User: How can a nanobody grip a mostly helical surface where greasy side chains lie beside acidic ones, which are costly to bury without hydrogen-bond partners? The target is the chemotaxis phosphatase CheX from Hydrogenimonas thermophila.

Target sequence: MKDIIILSVKEYSDIYFSEDIEIVEKIEFEKCKCVKILLSGAKNFFLVLRVSDESLTKMSKKLFGIVNEDMKIDLIKEMLNIIAGNIQTKLNKGYELSLPILCDKCKVKNGLFFKNSILEIAVSIQKQ

Starting nanobody: EVQLVESGGGLVQAGGSLRLSCVASGITLSKAFTAWYRQPPGNERDWVATITDGSTYYADSVKGRFTVSRDNAKNTLYLQMNSLEPEDTATYYCWDGKYGIWGQGTLVTVSS

The predicted pose of the binder on its target:
């Protein structure tokens, strides 16, 4: 599972920003958005994505030249859809994805942390 | 293979209307983060409009005049352009949010 998540996040960063992304030990989020998506299959679990507000600002500027709070919400939801879709495909076990929903916790106890010049993100798994 | 093909550009008088089309293959637009950009002659490519799974967004310069929409049955993205001004003269490009690819563009010329 960990390797599948890492590969899926690296593919996202390469496609959208033409930049590799590194695993880091920890990120302390001062301000972030959180989204989660349910993967339903052999074992049901939530994939949880947290992105710093600074990263969402950089993403919005680079992709669209504007910064808008509703667009940040749509961006993080779409980012999670893409990463979860990559994970779903790599699992290749008939998992189904829910719609992404917002969550309200920026503190991450257990998860994978990724950083490059644009992105500061955390990806974690939660039991349903 | 993912491919985007724009059409519907042409010459139109100021105040007129045009509808641009972007036909996609290899991707389902109903699930994609897709956008219209334009490149005025001699200038950089500018963002125009974005459609997501549930929302639409517009650059200030086109808000109220342009409408982005999607026809899932035809896998086609549209840009309805009303009240056209000479400043809208540009090559218009469709952009795919999942694969980061561009169409070839369609030229819109607005005469006074």
């Amino acid at each position: 599972m960990k390797d599948i998540i890492i590969l899926s996040v690296k593919e996202y960063s390469d496609i959208y920003f033409s930049e590799d992304i590194e695993i880091v030990e920890k990120i302390e989020f001062e301000k972030c958005k959180c989204v989660k998506i349910l993967l339903s299959g052999a074992k049901n679990f939530f994939l949880v994505l947290r992105v710093s507000d600074e990263s969402l600002t950089k993403m919005s500027k680079k992709l669209f030249g504007i910064v808008n709070e509703d667009m940040k919400i749509d961006l993080i939801k779409e980012m999670l859809n893409i990463i979860a879709g990559n994970i779903q495909t790599k699992l290749n076990k008939g998992y189904e994805l829910s719609l992404p929903i917002l969550c309200d916790k920026c503190k991450v106890k257990n998860g994978l942390f990724f950083k490059n010049s644009i992105l500061e993100i955390a990806v974690s798994i939660q039991k349903q | 293979e993912v491919q985007l093909v724009e059409s519907g550009g042409g010459l139109v008088q100021a105040g007129g209307s045009l509808r641009l089309s972007c036909v996609a293959s290899g991707i389902t637009l109903s699930k994609a983060f897709t956008a219209w950009y334009r490149q005025p002659p001699g200038n950089e490519r500018d963002w125009v409009a974005t459609i997501t799974d549930g929302s639409t967004y517009y650059a200030d310069s086109v808000k109220g005049r342009f409408t982005v929409s999607r026809d899932n049955a035809k896998n086609t993205l549209y840009l309805q352009m009303n009240s056209l001004e000479p400043e809208d003269t540009a090559t218009y490009y469709c952009w795919d949010g999942k694969y980061g690819i561009w169409g070839q563009g369609t030229l819109v010329t607005v005469s006074s």

Reply: It has to cover the nonpolar patch around CheX's Phe64, Ile66 and Met71 while accommodating the target's Asp74 and Glu78. Every structure and outcome here is computed, not measured. Residues are numbered sequentially along each chain, and each variant is built on and compared with the baseline, the best design so far.

User: What happens with arginine in place of Lys31 and tyrosine in place of Lys98 in the nanobody?

Reply: Lys31 in CDR1 grazes CheX's Glu78, and the backbone of Lys98 in CDR3 hydrogen-bonds to CheX's Tyr16. The variant ranks higher and becomes the baseline. Tyr98 keeps that bond, adds a backbone bond to the target's Glu78 and rests against its Asn81 and Ile82. Arg31 makes no lasting contact, so the ring may explain the gain, though neither replacement is tested alone.

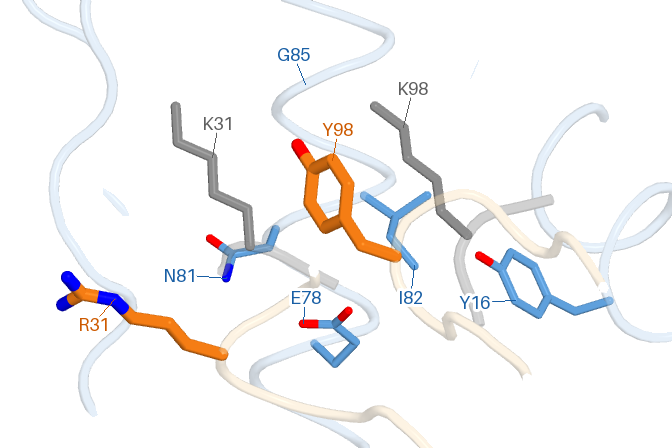
Tyrosine in place of Lys98 and arginine in place of Lys31, with old side chains gray, new ones orange, and target residues including Tyr16, Glu78, Asn81 and Ile82 blue. Dashes in these pictures mark polar contacts in a single prediction; a bond that most other predictions lack is treated as absent in the text.

User: And tyrosine in place of Phe33 with glutamate in place of Tyr57?

Reply: Phe33 in CDR1 nestles among CheX's Phe64, Asp74, Leu75 and Glu78, while Tyr57 in CDR2 touches CheX's Asp70 and hydrogen-bonds to its Asp74 and Met71 backbone. The pair is computed to be very unfavorable. No reliable binding arrangement emerges; glutamate may be repelled by the nearby acids, but either replacement could be responsible.

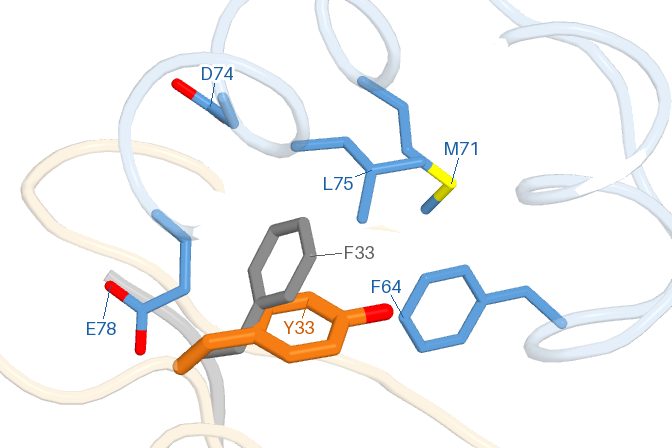
Tyrosine in place of Phe33, overlaid on the baseline pose beside target Phe64, Asp74, Leu75 and Glu78.

User: What about lysine in place of Ala32?

Reply: Ala32 in CDR1 only brushes CheX's Glu78. The ranking is essentially unchanged, so alanine stays. Lysine's contact is just as marginal, suggesting that the opposite charges form no useful salt bridge.

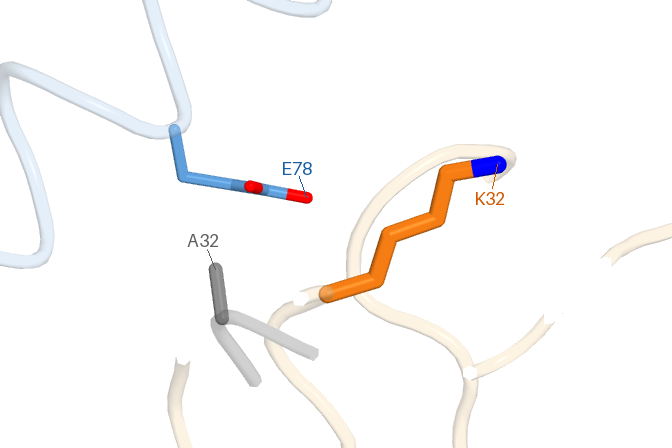
Lysine in place of Ala32, with target Glu78.

User: How does histidine in place of Ser30 fare alongside phenylalanine in place of Trp95?

Reply: Ser30 in CDR1 has no consistent target contact, whereas Trp95 in CDR3 lies against CheX's Tyr16 and Phe64. The variant ranks far lower. Its placement is uncertain; the smaller ring may fail to span both aromatics, though histidine's effect cannot be separated out.

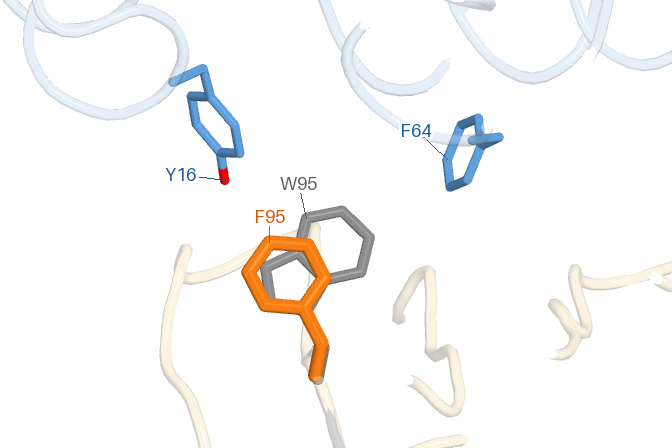
Phenylalanine in place of Trp95, overlaid on the baseline pose beside target Tyr16 and Phe64.

User: What does valine in place of Gly97 do?

Reply: Gly97 in CDR3 makes a backbone hydrogen bond to CheX's Tyr16. The replacement is predicted to stabilize the complex and is carried forward. Valine keeps the bond and leans on the target's Glu78, while the binder's Thr50 gains contact with CheX's Met71. The branched side chain probably fills spare room and may stiffen the loop.

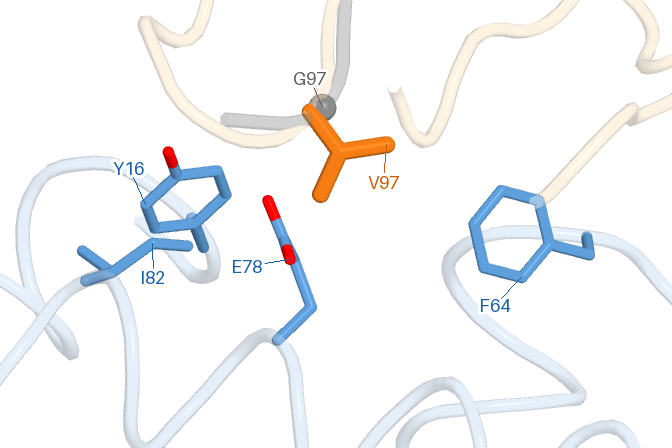
Valine in place of Gly97, with target Tyr16, Phe64, Glu78 and Ile82.

User: And leucine in place of Tyr99?

Reply: Tyr99 in CDR3 hardly reaches CheX's Tyr16. Leucine is computed to be strongly unfavorable. The model finds no dependable pose, a result that so faint a contact does not explain.

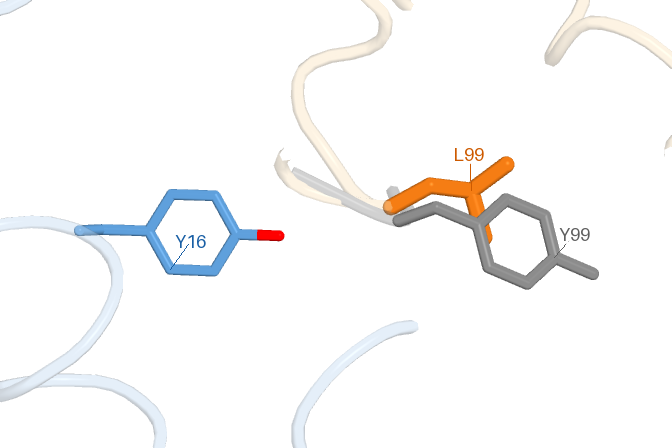
Leucine in place of Tyr99, overlaid on the baseline pose beside target Tyr16.

User: What about glutamine in place of Tyr57 with isoleucine in place of Val97?

Reply: Tyr57 now covers CheX's Ile66, Asp70 and Met71, hydrogen-bonding to the latter two's backbones and to its Asp74. Val97 meets the target's Tyr16 and Glu78. The pair is predicted to weaken binding greatly. With no trustworthy pose, losing the ring and crowding CDR3 both remain possible causes.

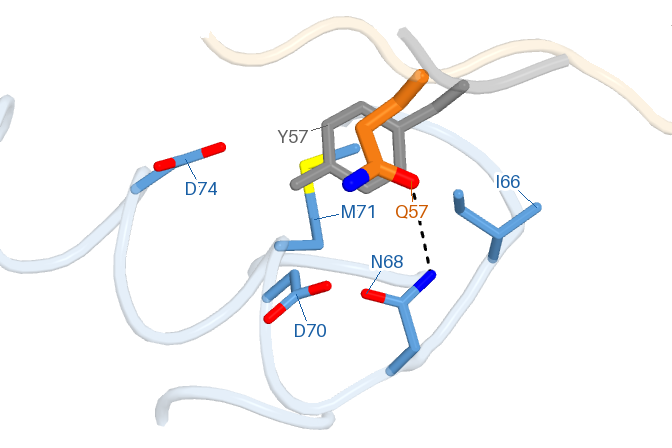
Glutamine in place of Tyr57, with target Ile66, Asp70, Met71 and Asp74.

User: And tryptophan in place of Tyr57, alone?

Reply: Tyrosine supplies that same packing and hydrogen bonding around CheX's Met71 and Asp74. This variant ranks far lower. It cannot be placed reliably, which suggests that aromatic character is insufficient: tyrosine's size and hydroxyl may both matter.

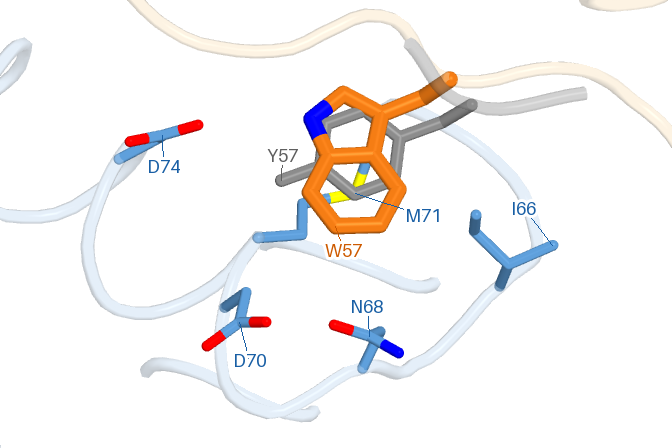
Tryptophan in place of Tyr57, with target Ile66, Asp70, Met71 and Asp74.

User: What comes of alanine in place of Ser55 and leucine in place of Gly100?

Reply: Ser55 in CDR2 skims CheX's Asp74, and Gly100 in CDR3 skims its Tyr16. Together the replacements are predicted to destabilize the complex severely. No clear pose results, and these light contacts do not say why. Leucine might distort a turn that needs glycine, but its effect is not isolated.

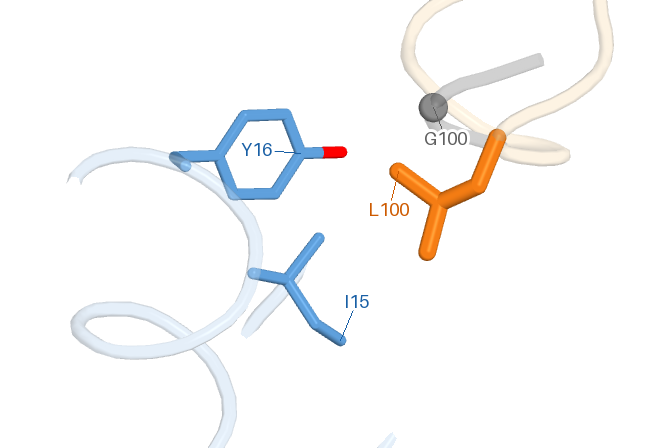
Leucine in place of Gly100, with target Ile15 and Tyr16.

User: How about asparagine in place of Tyr98?

Reply: Tyr98 lies across CheX's Glu78, Asn81 and Ile82, with a backbone bond to its Tyr16. The replacement is computed to be highly unfavorable. The binding geometry becomes uncertain, perhaps because a short amide cannot cover that stretch of helix.

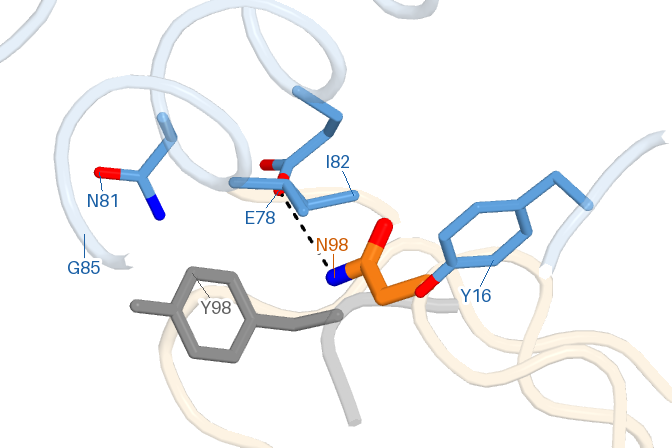
Asparagine in place of Tyr98, with target Tyr16, Glu78, Asn81 and Ile82.

User: And tryptophan in place of Phe33?

Reply: In this baseline, Phe33 sits against CheX's Phe64, Asp74 and Glu78. The variant ranks much lower. It has no convincing pose, possibly because the double ring is too bulky for the space.

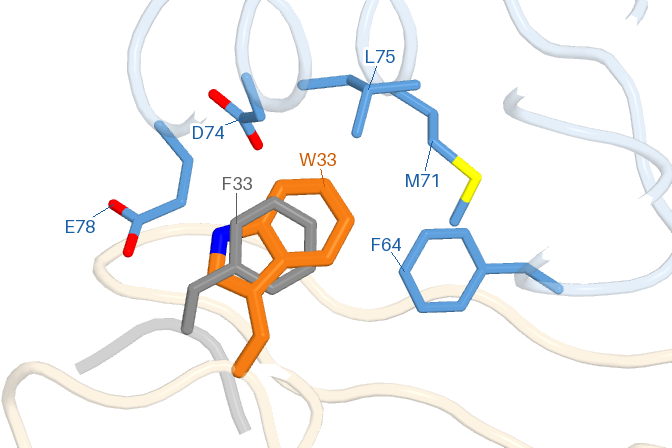
Tryptophan in place of Phe33, with target Phe64, Asp74, Leu75 and Glu78.

User: What about asparagine in place of Ser55?

Reply: Ser55 has only a glancing contact with CheX's Asp74. The modelled interface improves, and this becomes the baseline. Asn55 hydrogen-bonds to that aspartate, and the binder's Phe33 regains contact with the target's Leu75. The longer side chain likely brings a donor within better reach of the carboxylate.

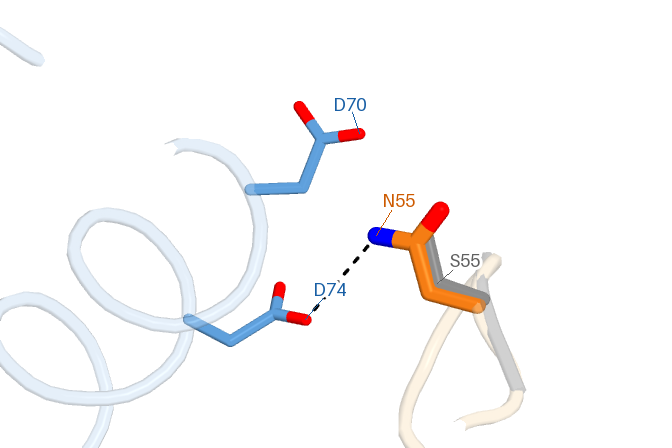
Asparagine in place of Ser55, with target Asp70 and Asp74.

User: What happens with glycine in place of Val97?

Reply: Val97 presses on CheX's Glu78 and bonds through its backbone to the target's Tyr16. The reversal is predicted to weaken binding sharply. The backbone bond survives, but neither Gly97 nor the binder's Tyr98 packs against that glutamate, so valine may also help position its neighbor.

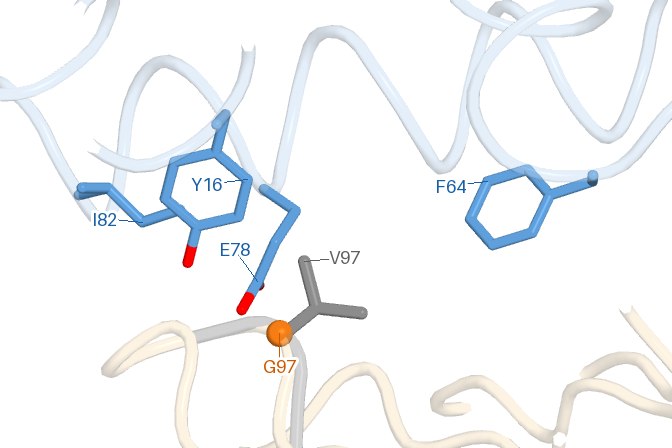
Glycine in place of Val97, with target Tyr16, Phe64, Glu78 and Ile82.

User: And phenylalanine in place of Tyr98?

Reply: Tyr98 contacts CheX's Tyr16, Glu78, Asn81 and Ile82. The modelled interface deteriorates greatly. Phenylalanine retains only the backbone bond to the target's Tyr16 and packing with its Ile82, and the binder's Trp95 loses its aromatic contacts. The hydroxyl may help seat the loop, although no specific hydrogen bond accounts for this.

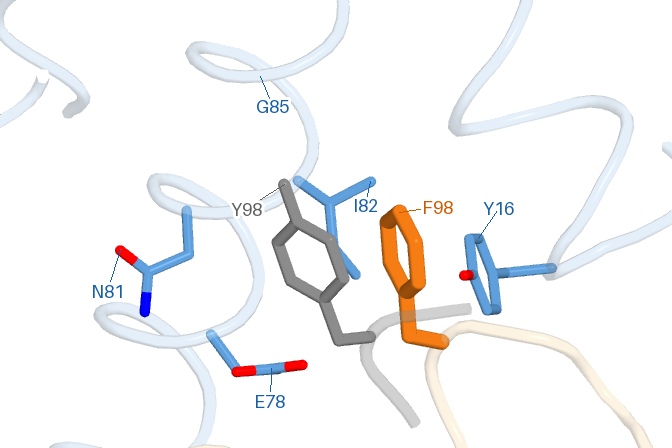
Phenylalanine in place of Tyr98, with target Tyr16, Glu78, Asn81 and Ile82.

User: How does isoleucine in place of Trp95 fare?

Reply: Trp95 bridges CheX's Tyr16 and Phe64. The variant ranks far lower. Isoleucine makes no sustained target contact, and the binder's Val97 trades CheX's Glu78 for Phe64. The binder's Tyr57 and Tyr98 also lose the target's Ile66 and Asn81, respectively, suggesting that the broad indole steadies the wider interface.

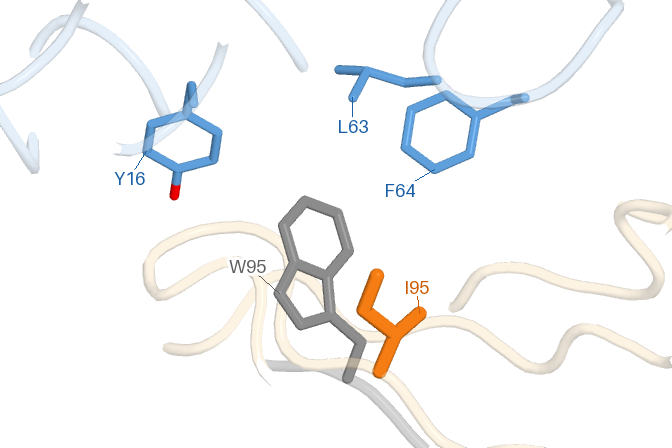
Isoleucine in place of Trp95, with target Tyr16, Leu63 and Phe64.

User: What about arginine in place of Phe33?

Reply: Phe33 fits among CheX's Phe64, Asp74, Leu75 and Glu78. Arginine is predicted to destabilize the complex greatly. No credible pose appears despite the nearby acids. Since tryptophan also fares poorly, this spot probably prefers a compact nonpolar ring.

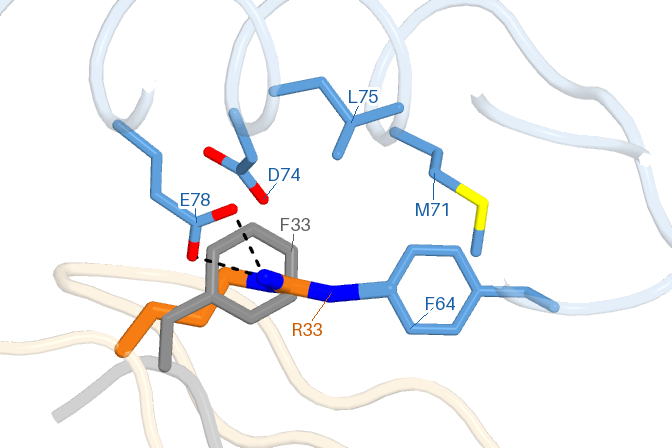
Arginine in place of Phe33, with target Phe64, Asp74, Leu75 and Glu78.

User: Which design ranks highest overall?

Reply: The one carrying Arg31, Asn55, Val97 and Tyr98. It ranks far higher than the start, and its interface is predicted with confidence.

Its sequence: EVQLVESGGGLVQAGGSLRLSCVASGITLSRAFTAWYRQPPGNERDWVATITDGNTYYADSVKGRFTVSRDNAKNTLYLQMNSLEPEDTATYYCWDVYYGIWGQGTLVTVSS

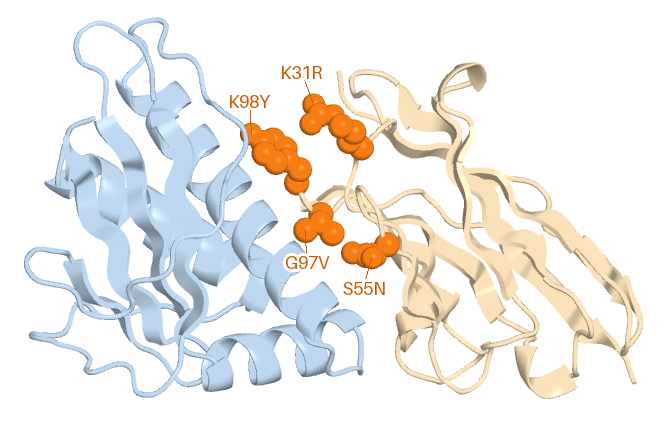
The whole final complex, with the target pale blue, the binder pale orange and side chains that differ from the start as orange spheres.

User: What does this target want from a binder?

Reply: The predictions favor closely fitted aromatics: Phe33 against CheX's Phe64 and Leu75, Trp95 across its Tyr16 and Phe64, Tyr57 over its Ile66, Asp70 and Met71, and Tyr98 along its Glu78, Asn81 and Ile82. The binder's framework contributes Trp47 on the nonpolar patch and Tyr37 bonded to CheX's Leu63 backbone, though neither is varied.

They also favor neutral partners for the acids. The binder's Thr52, Asn55 and Tyr57 hydrogen-bond to CheX's Asp74, while the small, branched Val97 packs against CheX's Glu78. The CDR3 backbone holds the target's Tyr16.

In the binder, they argue against enlarging or charging Phe33, shrinking Trp95 or Val97, and replacing Tyr57, Tyr98 or even the lightly touching Tyr99. Adding positive charge at position 32 or 33 brings no computed benefit, acidic as the site is.